# Designing a minibinder against a NIPSNAP domain-containing protein

The target is a NIPSNAP domain-containing protein from a Euryarchaeota archaeon.

Target sequence: MDKDRKERRVTLTDAFRMRRSGVNMLYMTSFNVKEGRVREFQTWIKNNEDVMQKSAPRGWTYRGTYGYVLGFGRYGGAQLWECNKYGDFDAWREHSDPGWTRIAEEFDGFLSEQPGESVLLREMGDVKVIEAKKPKK

Starting binder: PPRPPTPAQARRQDRAFRRIKREIRGNRAFTPEDELILRIYEREFKKAAGDADKRARILSMADNLLGLLEDLAAQ

Structure prediction before any mutation:
């Protein structure tokens, strides 16, 4: 009975990866936060990550916002998103959720005048992303 | 291209860097590995004396390290 459920869970995970294998892409936006506002920005991220995940455009998965602890290039932070196809950018541009719009405006308000950079990355390997059980403690 | 700081901005950045370093070193989660990172920040901050934007980025990195330590200490 539950044999099909276990095989289906593994197969379903593999199917999701296989369906996305040729178009699983990571969108990385690099940025700098206004001087003196980094700690406020960190708090804002913690308070708004749930909205980012829940209000994201169709086809987009929020992966996280990161601050550089070590790295002396042009940027102090990066935000990572996952998408599956080029058409997902149309969904991003057309997304009109009021909560999403407010979050995007507030995020932009933390950014310094230094230009950011956006890059689209293709996964080169076949790493499977499988949800791991949290360690028991 | 580098943008030199004004003297007032340079002083503010110096004060901010000293303050953030003190807060890092005083955090109960601080480790000897964190001191190695601070030494790298200090070297790069000195090298960036003529570049206000790069110094702001180093201050941002120091703030991120402090935030990481605060998260660890709160656990």
């Amino acid at each position: 009975m539950d044999k099909d459920r276990k095989e289906r869970r593994v197969t379903l995970t593999d199917a999701f990866r296989m369906r996305r294998s040729g178009v699983n892409m990571l969108y990385m936006t690099s940025f700098n936060v206004k001087e003196g506002r980094v700690r406020e920005f960190q708090t804002w991220i913690k308070n708004n990550e749930d909205v980012m995940q829940k209000s994201a455009p169709r086809g987009w998965t929020y992966r996280g916002t990161y601050g550089y602890v070590l790295g002396f290039g042009r940027y102090g932070g990066a935000q990572l998103w996952e998408c599956n196809k080029y058409g997902d950018f149309d969904a991003w541009r057309e997304h009109s959720d009021p909560g999403w719009t407010r979050i995007a405006e507030e995020f932009d308000g933390f950014l310094s005048e230094q230009p950011g950079e956006s890059v689209l990355l293709r996964e080169m390997g076949d790493v499977k992303v499988i949800e791991a059980k949290k360690p028991k403690k | 291209p580098p943008r030199p700081p004004t003297p007032a901005q340079a002083r503010r950045q110096d004060r901010a860097f000293r303050r953030i370093k003190r807060e890092i070193r005083g955090n109960r989660a601080f480790t000897p590995e964190d001191e190695l990172i601070l030494r790298i920040y200090e070297r790069e901050f000195k090298k960036a004396a003529g570049d206000a934007d790069k110094r702001a980025r180093i201050l941002s990195m120091a703030d991120n390290l402090l935030g990481l330590l605060e998260d660890l200490a709160a656990q």

All structures and outcomes here are computed rather than measured, with each effect judged at a predicted binding interface.

## Candidate 1: p.Arg3Lys

The predicted effect of p.Arg3Lys on binding is negligible. Binder position 3 lies in a loop, where neither positively charged side chain keeps hold of the target. The starting design remains the running best.

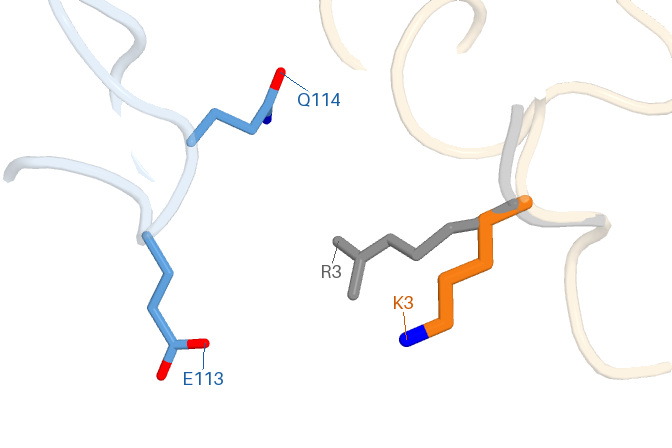
The p.Arg3Lys change with target Glu113 and Gln114, showing the old side chain in gray, the new in orange and target residues in blue. Only one of the repeated predictions is pictured each time, with dashes for its possible hydrogen bonds; only those that persist from model to model count as bonds in the text.

## Candidate 2: p.Asp63Glu

The binder bearing p.Asp63Glu is predicted to engage the target about as tightly as the running best does. In helix 3, Asp63 rests against target Val38 and Arg39. The longer glutamate keeps the charge but touches only Val38, apparently at little cost. The change is not kept.

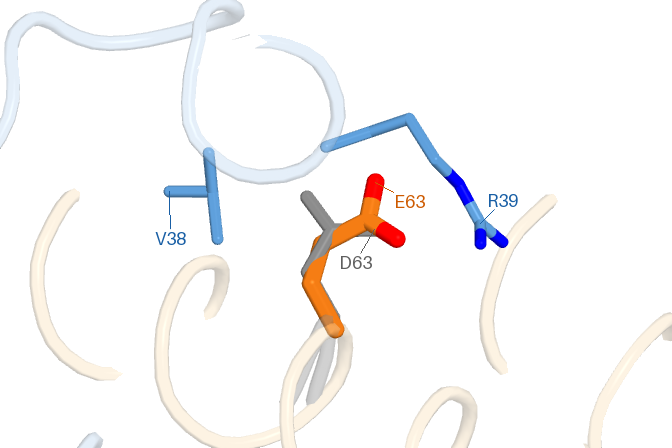
The p.Asp63Glu change with target Val38 and Arg39.

## Candidate 3: p.Ile58Ala

The binder with p.Ile58Ala is expected to bind far less avidly than the running best. Ile58, in helix 3, lies against target Phe72, and with alanine the binder cannot be placed reliably. A methyl group is probably too small to cover the aromatic ring, though isoleucine may also support the binder's fold.

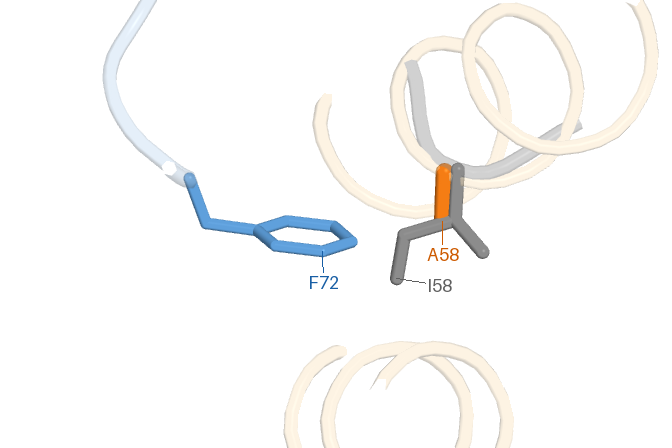
The p.Ile58Ala change with target Phe72.

## Candidate 4: p.Gln9His

Engineered into the running best, p.Gln9His tightens predicted binding. Gln9, in helix 1, only grazes target Glu35, whereas histidine forms a hydrogen bond with it. The more rigid ring may hold a donor where the carboxylate can reach it. This candidate becomes the running best.

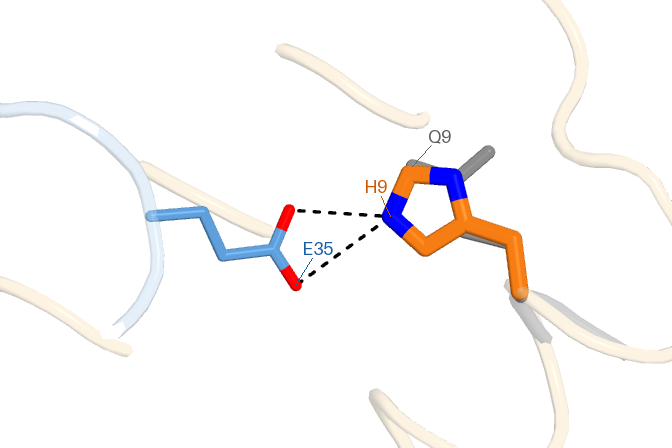
The p.Gln9His change with target Glu35.

## Candidate 5: p.Leu65Val

For p.Leu65Val, the computed verdict is a roughly equivalent binder. Shortening this helix 3 side chain nearly removes its contact with target Val69. Binder Met61 also leaves target Gly71, while binder Ile37 meets target Leu70, perhaps in compensation. The running best keeps leucine.

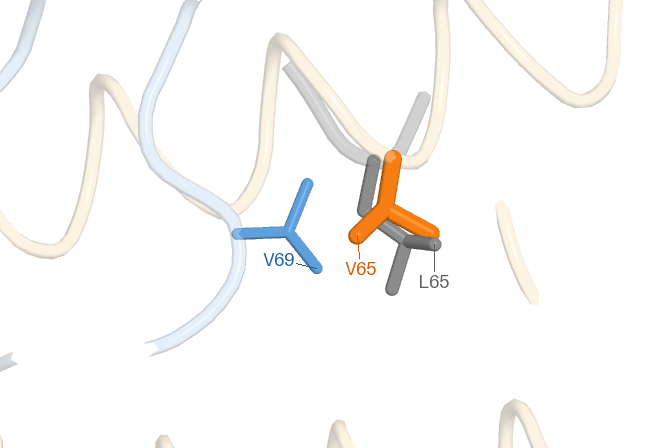
The p.Leu65Val change with target Val69.

## Candidate 6: p.Met61Asn

The predicted effect of p.Met61Asn is favorable. Met61, in helix 3, lies along the target loop from Tyr68 to Phe72. Asparagine stays against Tyr68 and Val69 of that loop and adds a hydrogen bond to its backbone at Gly71.

The likely lesson is that a loop rich in hydrophobic side chains still has polar backbone groups that need partners. The change joins His9 in the running best.

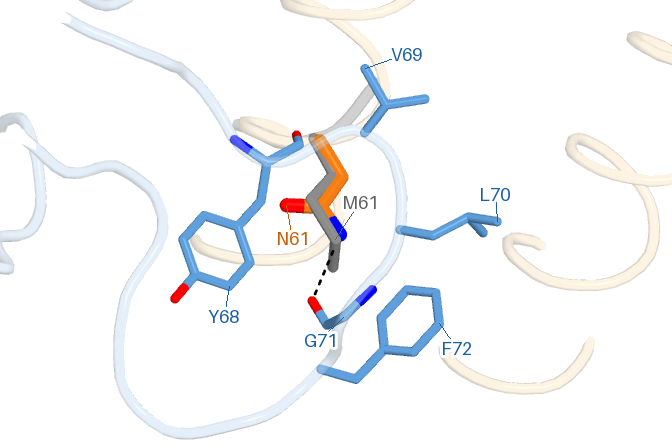
The p.Met61Asn change with target Tyr68 through Phe72.

## Candidate 7: p.Asn64Tyr

The binder bearing p.Asn64Tyr is predicted to engage the target less tightly than the running best does. Asn64, in helix 3, hydrogen-bonds to target Gln42 and the backbone of target Tyr68. Tyrosine leans on target Gln42, Gly67 and Val69 without those bonds, and binder Leu65 loses its hold on Val69. Gains elsewhere, including a salt bridge from binder Asp63 to target Arg39, apparently do not make up the loss.

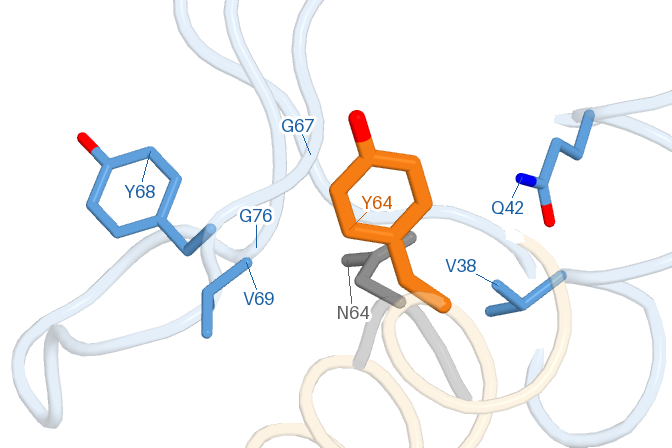
The p.Asn64Tyr change with target Gln42, Gly67, Tyr68 and Val69.

## Candidate 8: p.Glu44Asn + p.Ser60Leu + p.Asp63Met + p.Glu70Trp

The binder with p.Glu44Asn + p.Ser60Leu + p.Asp63Met + p.Glu70Trp is expected to bind far less avidly than the running best. In helix 2, Asn44 retains little of glutamate's contact with target Phe72. In helix 3, Leu60 settles against target Val33, Val38 and Gly76, where serine only skims the surface, and Met63 keeps aspartate's neighbors. Trp70 gives up the salt bridge to target Arg39. Removing three acidic side chains may hurt, but no single change can be blamed.

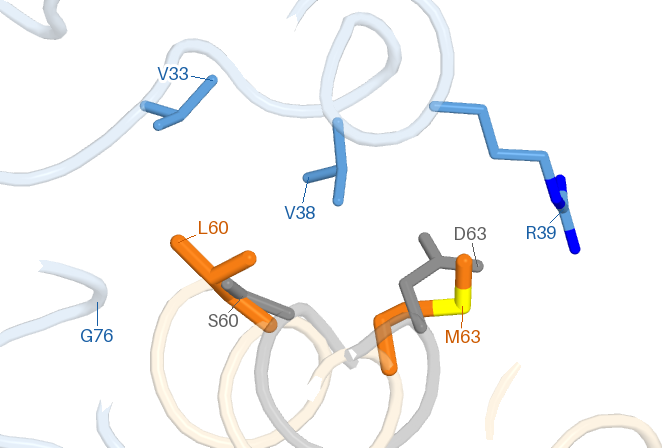
The p.Ser60Leu + p.Asp63Met changes with target Val33, Val38, Arg39 and Gly76.

## Candidate 9: p.Glu44Phe + p.Lys54Tyr + p.Ala56Tyr + p.Leu66Trp

Engineered into the running best, p.Glu44Phe + p.Lys54Tyr + p.Ala56Tyr + p.Leu66Trp greatly loosens predicted binding. Beforehand, binder Glu44 and Ala56 sit against target Phe72 and Glu35 respectively, while binder Lys54 and Leu66 brush target Phe72 and Arg39. The new aromatic rings on helices 2 and 3 may crowd the interface, but the variant's placement is too uncertain for contacts to explain the result.

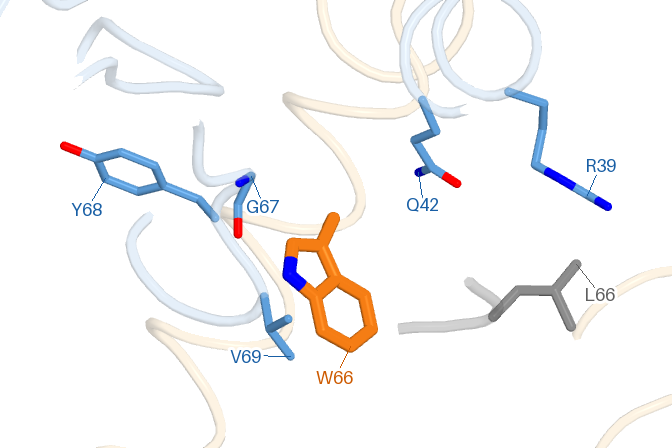
The p.Leu66Trp change, laid onto the earlier design's pose, with target Arg39, Gln42 and Gly67 through Val69.

## Candidate 10: p.Leu36Arg

For p.Leu36Arg, the computed verdict is an essentially equivalent binder. Neither residue at this helix 2 position makes lasting contact with the target, which probably explains why the added charge is tolerated. The running best is unchanged.

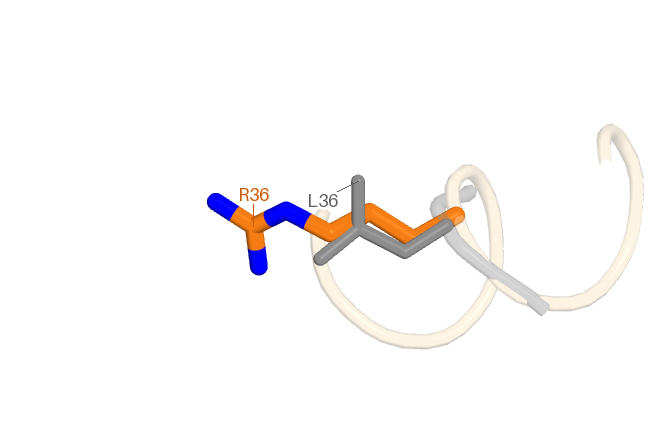
The p.Leu36Arg change, with no target residue near enough to draw.

## Candidate 11: p.Glu33Lys + p.Leu36Arg + p.Tyr41Val + p.Asp63Glu

The predicted effect of p.Glu33Lys + p.Leu36Arg + p.Tyr41Val + p.Asp63Glu is favorable. In helix 2, positions 33 and 36 have no stable target partner before or after. Val41 stays against target Phe72 but loses tyrosine's hydrogen bond to the backbone of target Val69. Binder Glu63, like aspartate, touches target Val38 and Arg39.

Binder Asn61 now bonds to that Val69 backbone and reaches Phe72. Binder Ile37 replaces Ile40 against target Leu70, and binder Asn64 loses its bond to target Gln42. The smaller valine may let Asn61 fit the loop better, but no candidate isolates it. All four changes enter the running best.

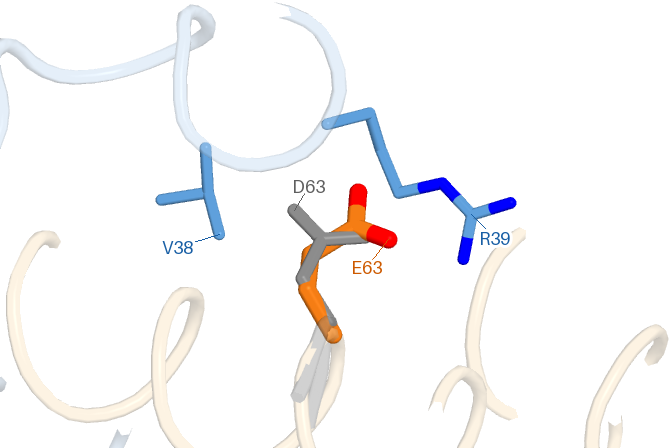
The p.Asp63Glu change with target Val38 and Arg39.

## Candidate 12: p.Glu70Asp

The binder bearing p.Glu70Asp is predicted to engage the target about as tightly as the running best does. The shorter acid in helix 3 loses the salt bridge to target Arg39, but binder Glu23 forms one instead, plausibly offsetting the loss. The change is not kept.

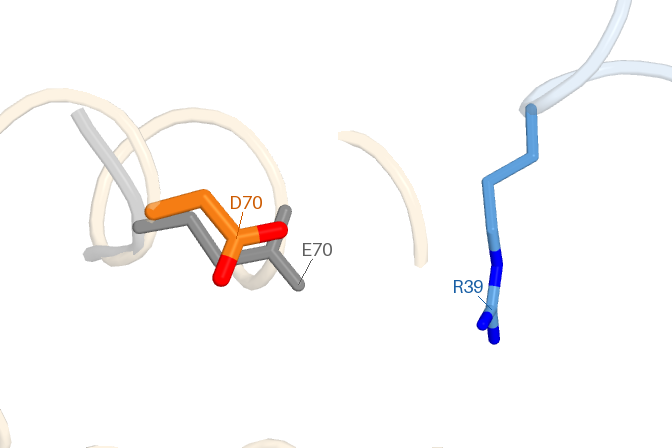
The p.Glu70Asp change with target Arg39.

## Candidate 13: p.Asn61Met

The binder with p.Asn61Met is expected to bind far less avidly than the running best. The restored methionine touches target Tyr68, Gly71 and Phe72 but lacks asparagine's hydrogen bonds to the backbone of target Val69 and Gly71. Binder Val41 and Asn64 also lose packing against the loop. This supports the inference that nonpolar contact alone serves this site poorly.

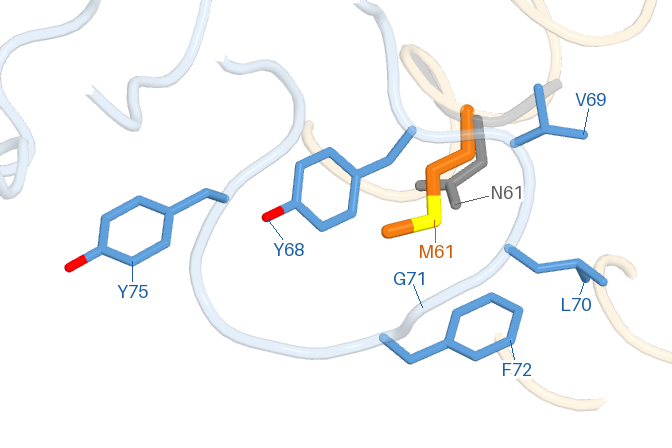
The p.Asn61Met change with target Tyr68 through Phe72 and Tyr75.

## Candidate 14: p.Arg57Tyr

Engineered into the running best, p.Arg57Tyr greatly loosens predicted binding. Arg57, in helix 3, lies against target Asn32, Arg74 and Tyr75, and hydrogen-bonds to target Gln114 and the Gly73 backbone. Tyrosine occupies much the same site but makes neither bond, and binder Asn61 trades its backbone bond at target Val69 for one at Tyr68. Arginine's flexible reach and multiple donors seem hard to replace with a ring.

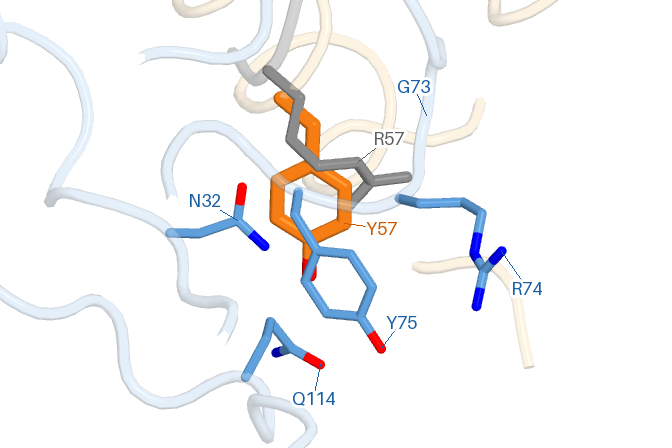
The p.Arg57Tyr change with target Asn32, Gly73, Arg74, Tyr75 and Gln114.

## Candidate 15: p.His9Tyr

For p.His9Tyr, the computed verdict is an impaired binder. Both rings touch and hydrogen-bond to target Glu35, so the direct contacts do not explain the drop. The larger ring may shift other residues, since binder Gln13 loses packing against Glu35 and binder Asn64 against target Val69.

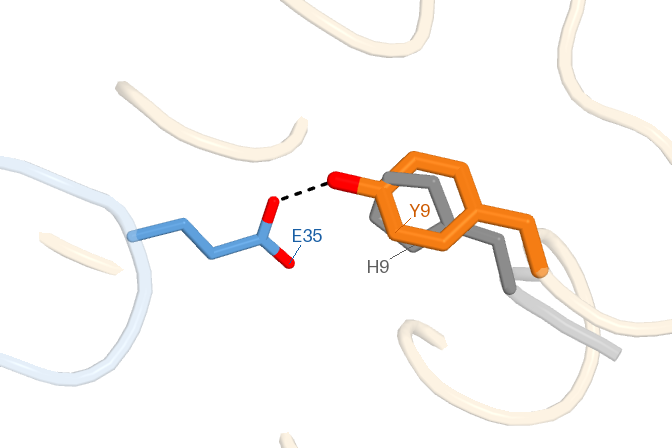
The p.His9Tyr change with target Glu35.

## Candidate 16: p.Asp53Lys

The predicted effect of p.Asp53Lys is unfavorable. Asp53, in helix 3, rests against target Gln114, which lysine hardly reaches. Binder Arg57, one turn away, also loses contact with target Tyr75. Reversing the nearby charge may unsettle that arginine.

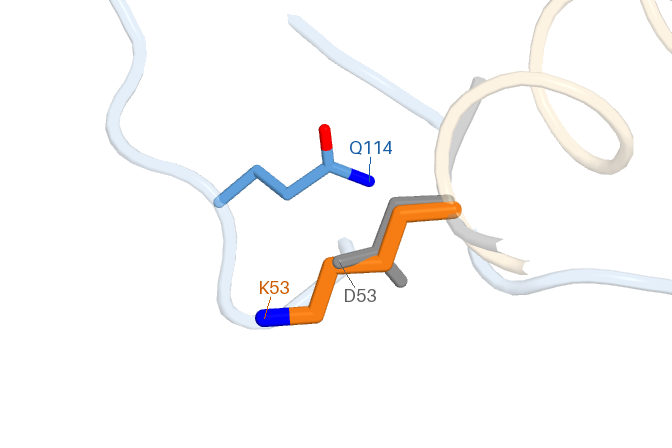
The p.Asp53Lys change with target Gln114.

## Candidate 17: p.Asn61Gln

The binder bearing p.Asn61Gln is predicted to engage the target far less tightly than the running best does. Glutamine keeps the backbone bond to target Gly71 and adds others at Phe72, Gly73 and Tyr75, but loses the one at Val69. Binder Arg57 parts from target Tyr75, and the salt bridge from binder Asp71 to target Lys46 breaks. The extra methylene may push the binder out of position, outweighing the new hydrogen bonds.

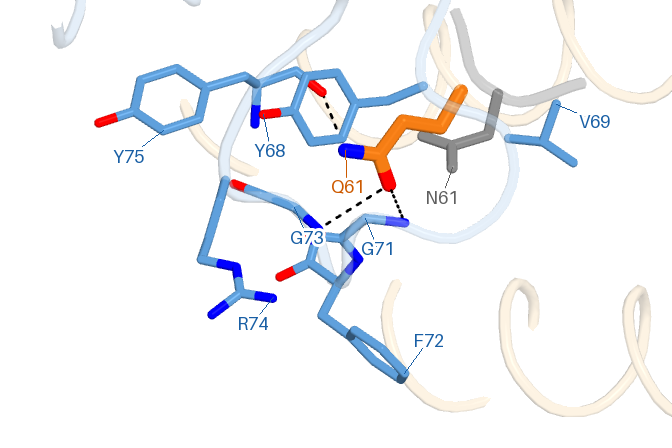
The p.Asn61Gln change with target Tyr68, Val69 and Gly71 through Tyr75.

## The overall best

Candidate 11 is the overall best and is predicted to bind far better than the starting design. It carries p.Gln9His + p.Glu33Lys + p.Leu36Arg + p.Tyr41Val + p.Met61Asn + p.Asp63Glu.

Final binder: PPRPPTPAHARRQDRAFRRIKREIRGNRAFTPKDERILRIVEREFKKAAGDADKRARILSNAENLLGLLEDLAAQ

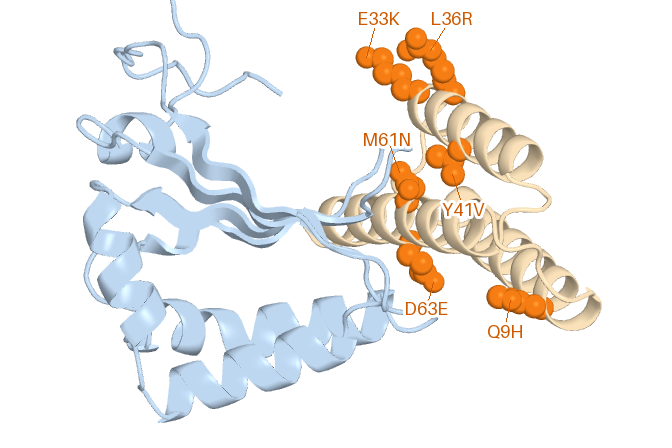
The final complex, with the target pale blue, the binder pale orange and side chains that differ from the start as orange spheres.

## What this target wants from a binder

The predictions favor a binder that hydrogen-bonds to the backbone of the target's Tyr68 to Gly73 stretch while covering its hydrophobic side chains. Helix 3 supplies the bonds through a long arginine at 57 and short asparagines at 61 and 64. Binder position 58 appears to need isoleucine's bulk, while binder Ile37, Ile40, Val41, Glu44 and Leu65 cover target Val69, Leu70 and Phe72.

Around this center, the predictions favor binder His9 against target Glu35 and binder Asp53 beside target Gln114. Acidic binder residues at 63, 70 and 71 face target Arg39 and Lys46, with either acid tolerated at 63 and 70.

They disfavor methionine or glutamine at binder position 61, alanine at 58, lysine at 53, tyrosine at 9, 57 or 64, and adding several bulky side chains to the interface at once.